The target was a formyltransferase family protein from Xenorhabdus.

Target sequence: MAPFWLNHFEKKIVNAHSAVLPYARGMYAIEQLTATGNKDAVERAAGATLHYVDTGIDTGAIIERKKLLSLWSLETIWAVKGESYLLAFELMKDYLERSKPFNFIDTLSVEYGTDSPLFTSKTFMDKVKRQAEYCFLKMKGI

Starting nanobody, numbered sequentially along its chain: DVQLQASGGGSVQAGGSLRLSCVASQNILSFDSMGWYRQVPGSQRERVALIDKRSIREAGSVEGRFTISRDNAKNSIYLQMNNLKPEDSAVYYCRAKTGDIYWGQGTQVTVSS

Co-folded model of the target and the binder:
Amino acid sequence: MAPFWLNHFEKKIVNAHSAVLPYARGMYAIEQLTATGNKDAVERAAGATLHYVDTGIDTGAIIERKKLLSLWSLETIWAVKGESYLLAFELMKDYLERSKPFNFIDTLSVEYGTDSPLFTSKTFMDKVKRQAEYCFLKMKGI
Amino acid sequence: DVQLQASGGGSVQAGGSLRLSCVASQNILSFDSMGWYRQVPGSQRERVALIDKRSIREAGSVEGRFTISRDNAKNSIYLQMNNLKPEDSAVYYCRAKTGDIYWGQGTQVTVSS
């Protein structure tokens, strides 16, 4: 009984996601969120997240997040995505360069509801890409 | 020589709030980053939040309960700590980096249930 239970001790796998969890999950998350026209949602989600992988999509315990400070100074939604990738890379690079074992981060429960949308590559069609471009520029004008 | 003066710690009950302040002896825009770390006896210092030119970095363990901010005119950074839990009890240290790393003296935060 005990040996079997110990043998289910999980290896921790880490992922760096190019949006701030829990506010935008999945593929092309910040772009598709921007296409919804919700400026407050985009402000919360712009950045990157380092998290443990679990059985869901972008639902594992959050290790660290980077929020993008200069969101509205960027010229296009594509520039925002580029900065989010760089922040995600920086999170992973810092994690990999640690000289000591990372402290186990307790799973701070993050409840995933209507303000934690999950996006897929199937919904990222040309119309959505154009809508994301339009919505981002409209949000900047305000 | 960089001096960092941290303040604002104290005792609160769980669910309460505190605001930590850190005043630097020089223009904080000259630093690559500033931020807050915390330490309980017998443990390594844990990064809580950092701020640089491009981003704010937050530990998952504080999950949006803590907000780091910067006031350039006052050469200060702040940590607004909301919905405090007993596990947030620690000595909180202000940190600045520009080539070298500089630490403040720390300020005790104690959260009782």

Every structure and binding effect here was computed, not measured.

## Mutant 1: R57A

With R57A, in CDR2, the complex was predicted to hold together more tightly than with the starting nanobody. Arg57 had formed salt bridges with target Glu64 and Asp94, but sat near the positive charge of target Lys66. Alanine gave up those bridges while still resting against Glu64 and Lys66, and binder Glu58 lost its packing and salt bridge with target Lys67. Relief from repulsion or crowding may have outweighed these losses. This mutant became the parent.

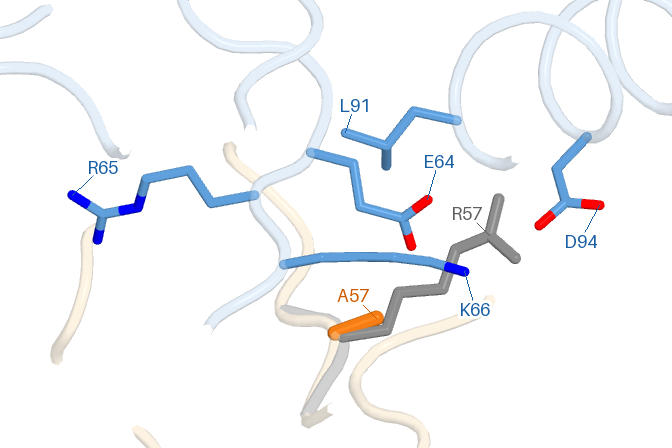
R57A beside target Glu64, Lys66 and Asp94, with the old side chain gray, the new one orange and target residues blue. In every panel, a dashed line is a polar contact in that particular model; the description keeps to bonds found in a majority of the models.

## Mutant 2: R54S

R54S versus the parent: the predicted advantage went to the parent. Serine kept this CDR2 position's backbone hydrogen bond to target Leu69, but lost arginine's salt bridges to the target's helical Glu83 and Glu90. That acidic patch probably favored a long, positive side chain.

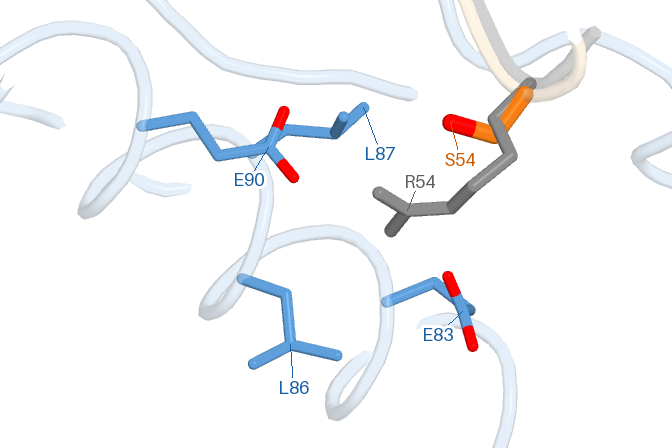
R54S near target Glu83, Leu87 and Glu90.

## Mutant 3: K53E

Here K53E kept predicted binding about steady, and the parent stayed. Lysine and glutamate alike only grazed target Leu69, which may be why reversing this CDR2 charge mattered so little.

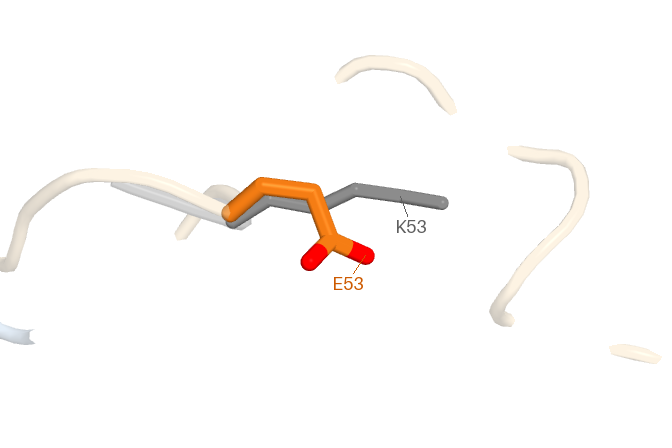
K53E, with no target residue near enough to draw.

## Mutant 4: D52E and I56S

D52E with I56S, compared with the parent, was predicted to reduce affinity greatly. In the parent's CDR2, Asp52 had brushed target Leu69, while Ile56 lay against that leucine and made a backbone hydrogen bond to target Lys67. The mutant could not be placed reliably. Small, polar serine may have removed useful hydrophobic contact, though neither replacement was tested alone.

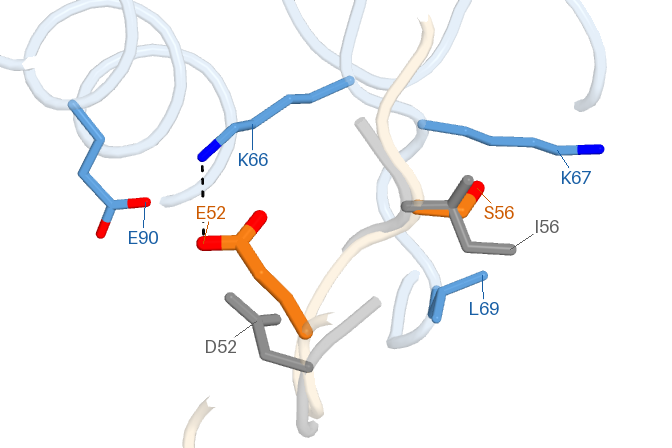
D52E and I56S near target Lys66, Lys67, Leu69 and Glu90.

## Mutant 5: R54L

The R54L mutant was modelled as binding less tightly than the parent. Like serine, leucine preserved the backbone bond to target Leu69 and forfeited the salt bridges to Glu83 and Glu90. A polar and a hydrophobic substitute had now each fallen short, pointing to arginine's charge as the useful feature.

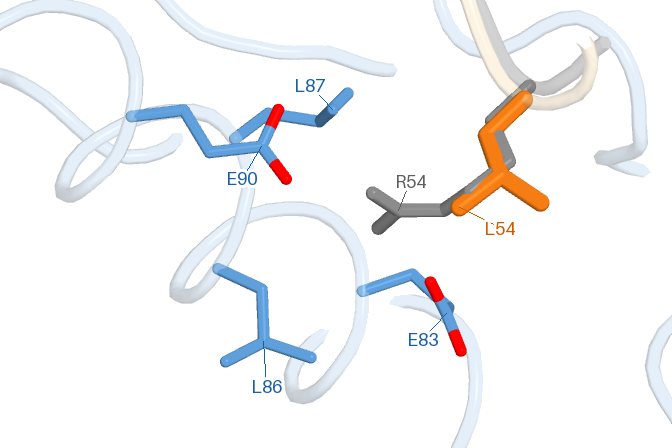
R54L near target Glu83, Leu87 and Glu90.

## Mutant 6: S55M and E58Y

S55M with E58Y versus the parent: a large predicted advantage to the parent. In CDR2, Ser55 had nestled against target Lys66 and Leu87, and Glu58 had held target Arg65 through a backbone hydrogen bond and a salt bridge. No dependable arrangement emerged for the mutant. Methionine's bulk, the loss of glutamate's charge, or both could have been responsible.

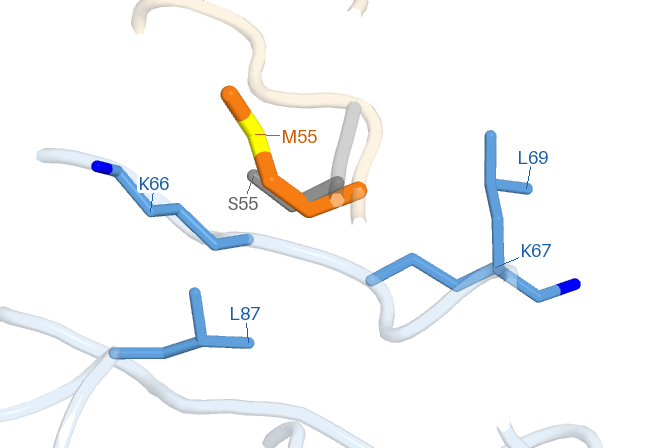
S55M among target Lys66, Lys67, Leu69 and Leu87.

## Mutant 7: I56Q and A57Q

Here I56Q and A57Q together lowered predicted binding sharply. Yet binder Gln56 retained the contacts with target Lys67 and Leu69, and binder Gln57 added hydrogen bonds to target Glu64 and Lys66 while keeping alanine's packing. The contacts did not explain the loss, although burying polar groups can cost more than their hydrogen bonds repay.

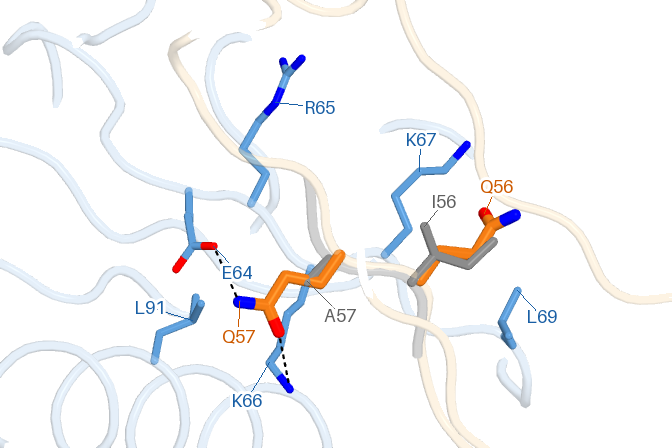
I56Q and A57Q beside target Glu64, Lys66, Lys67 and Leu69.

## Mutant 8: K53S, R54W and S55A

K53S, R54W and S55A, compared with the parent, were together expected to reduce affinity substantially. The mutant's position on the target was uncertain. Tryptophan could not reproduce arginine's salt bridges to target Glu83 and Glu90, a plausible cause, but changing peripheral Lys53 or closely packed Ser55 in the binder might also have contributed.

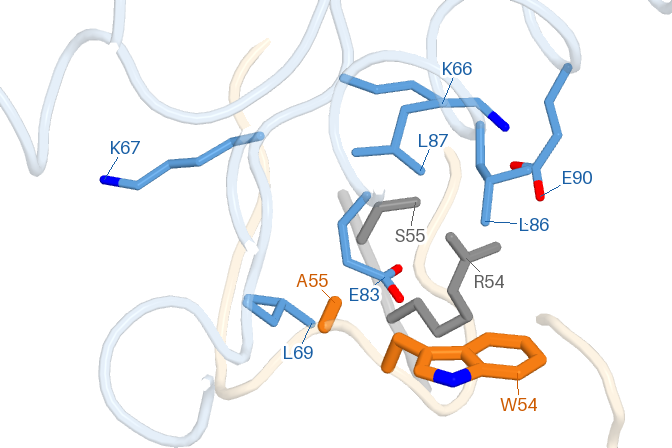
R54W and S55A, overlaid on the parent's pose, near target Glu83, Leu87 and Glu90.

## Mutant 9: R54P and S55R

The complex carrying R54P and S55R was computed to be far weaker than the parent's, and its geometry was unreliable. Proline removed the charge facing target Glu83 and Glu90, and may have distorted the backbone that bonded to target Leu69. An arginine one position along did not compensate, perhaps because it crowded target Leu87.

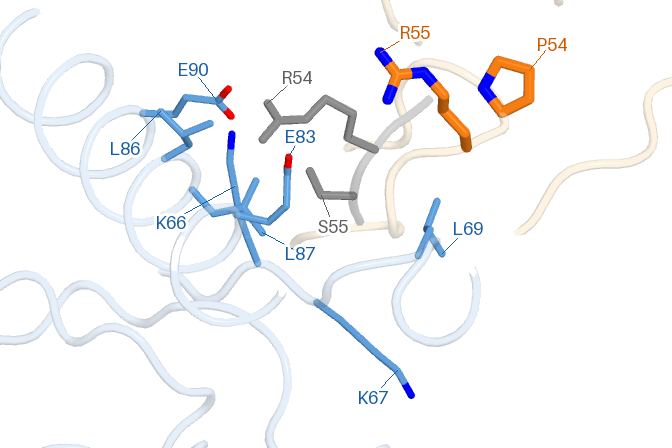
R54P and S55R, overlaid on the parent's pose, near target Leu69, Glu83, Leu87 and Glu90.

## Mutant 10: D52E, I56V and A57G

D52E, I56V and A57G versus the parent: the predicted advantage went to the mutant, which became the new parent. Longer than aspartate, binder Glu52 reached target Lys66 for a salt bridge, despite approaching the like-charged target Glu90. Binder Val56 kept isoleucine's contacts with target Lys67 and Leu69, while binder Gly57 gave up alanine's packing and merely skimmed target Arg65 and Lys66.

The new bridge may have helped, but no replacement was isolated. Since D52E was tolerated here, I56S became the likelier culprit in mutant 4.

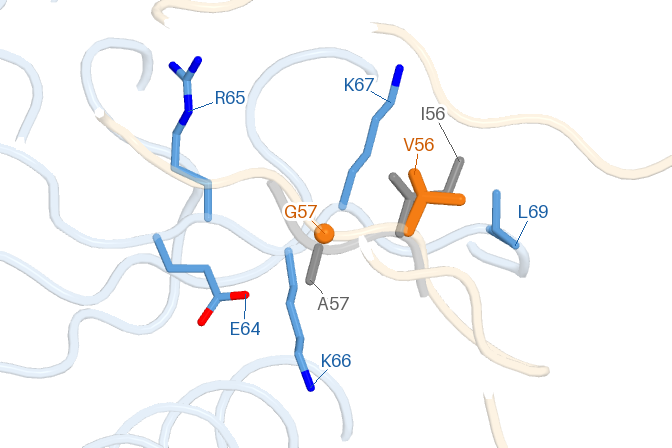
I56V and A57G beside target Glu64, Lys66, Lys67 and Leu69.

## Mutant 11: L50V, S55L and V56A

Here L50V, S55L and V56A lowered computed binding steeply, leaving no trustworthy bound structure. In the parent's CDR2, Leu50 had scarcely met target Lys66, whereas Ser55 and Val56 leaned on target Leu87 and Leu69, respectively. Leucine may have been too large at position 55, or alanine too small at 56.

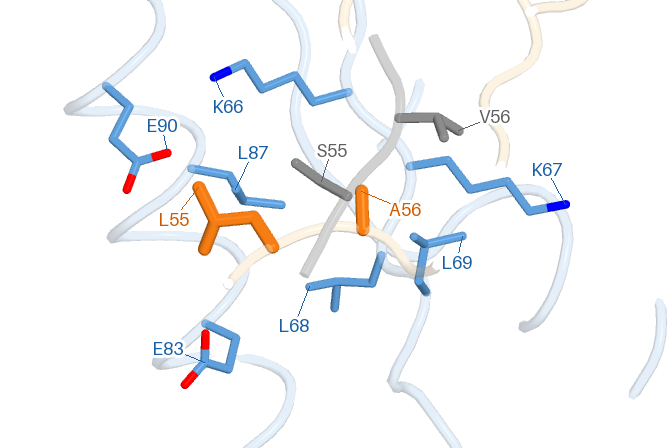
S55L and V56A, overlaid on the parent's pose, near target Lys67, Leu69 and Leu87.

## Mutant 12: E52L, R54G and A59S

E52L, R54G and A59S, compared with the parent, were predicted to cut affinity severely. The new contacts could not be assigned with confidence, but the mutant lacked the charges that had paired with target Lys66, Glu83 and Glu90. That seemed a likelier cause than replacing binder Ala59, which had made only glancing contact.

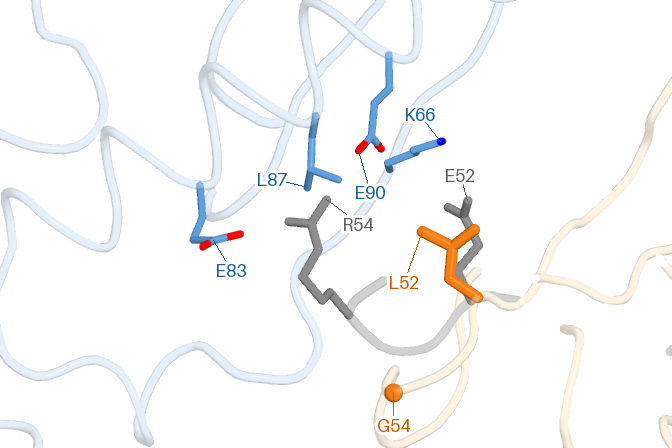
E52L and R54G, overlaid on the parent's pose, near target Lys66, Glu83 and Glu90.

## Mutant 13: A59H

The A59H mutant was predicted to bind less tightly than the parent. At this CDR2 position, histidine only brushed target Ile63 and Glu64, as alanine had, and binder Glu58 gained packing against target Arg65. These contacts left the decline unexplained.

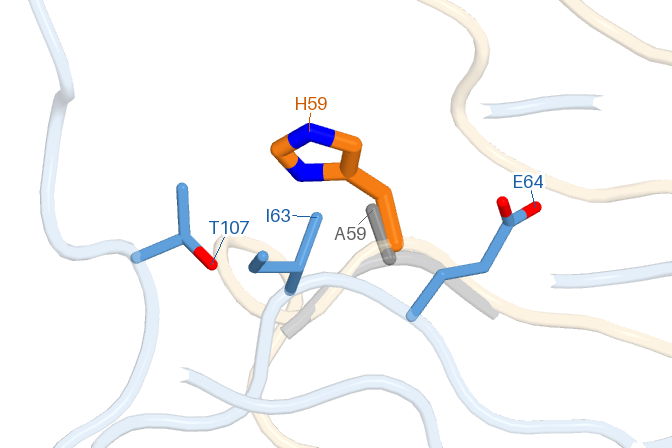
A59H near target Ile63, Glu64 and Thr107.

## Mutant 14: V56R and G57D

V56R with G57D versus the parent: the prediction favored the parent by a wide margin. The mutant had no convincing placement. Judging from the parent, arginine would have put a charge against hydrophobic target Leu69, and aspartate an acid near target Glu64. Either could have hurt.

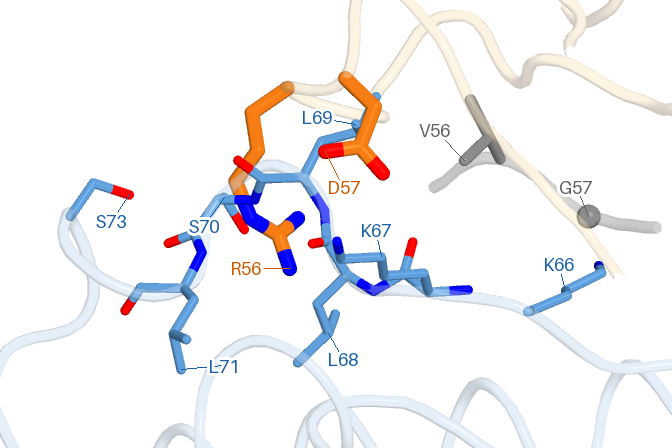
V56R and G57D, overlaid on the parent's pose, near target Lys66, Lys67 and Leu69.

## Mutant 15: G57T and D100R

Here G57T and D100R raised predicted binding, and both were kept. Where glycine had hardly engaged, binder Thr57 settled against target Glu64 and Lys66 and hydrogen-bonded to that lysine, although binder Arg47 now lay near the same positive charge. Position 100, in CDR3, made no consistent target contact before or after. Threonine was thus the more plausible contributor, but it was not tested alone.

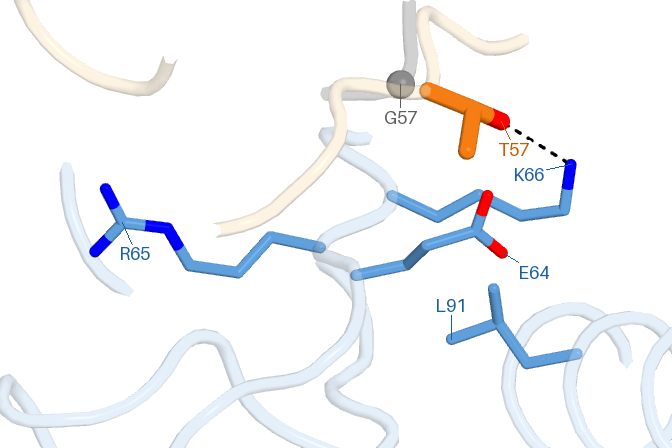
G57T beside target Glu64, Arg65, Lys66 and Leu91.

## What the predictions favored

Mutant 15 was the best design overall, carrying D52E, I56V, R57T and D100R. Its interface was modelled confidently, and its predicted binding was far better than the starting nanobody's.

Final sequence: DVQLQASGGGSVQAGGSLRLSCVASQNILSFDSMGWYRQVPGSQRERVALIEKRSVTEAGSVEGRFTISRDNAKNSIYLQMNNLKPEDSAVYYCRAKTGRIYWGQGTQVTVSS

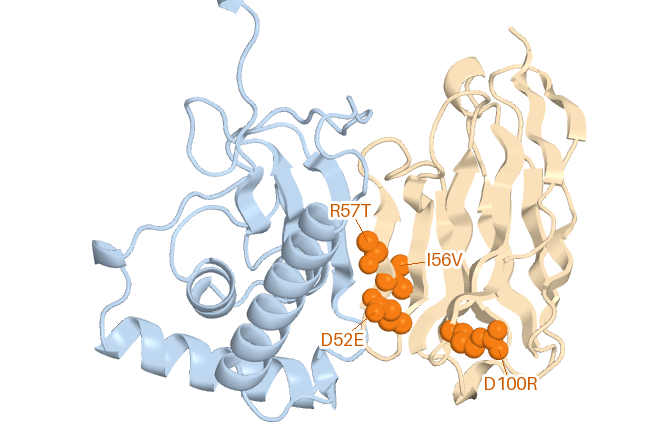
The final complex, with the target pale blue, the binder pale orange and side chains that differ from the start as orange spheres.

So what did this target want? The predictions favored a CDR2 running alongside a target strand, with binder positions 54, 56, 58 and framework 60 making backbone hydrogen bonds to target Leu69, Lys67, Arg65 and Ile63, respectively. Complementary charges surrounded that pairing. Binder Arg54 bridged to target Glu83, and in earlier parents to Glu90, while binder Glu52 met target Lys66. In the binder's unchanged framework, Arg47 paired with target Glu64 and Asp94, and Glu63 with target Arg65.

Between those charges, the predictions favored compact binder side chains: serine at 55 against target Leu87, hydrophobic valine or isoleucine at 56 against target Leu69, and a small, neutral residue such as threonine at 57. They argued against losing Arg54, or having arginine at 57 or histidine at 59. Bulk at 55 and polar or charged residues at 56 also looked worth avoiding, though that evidence came only from combined replacements.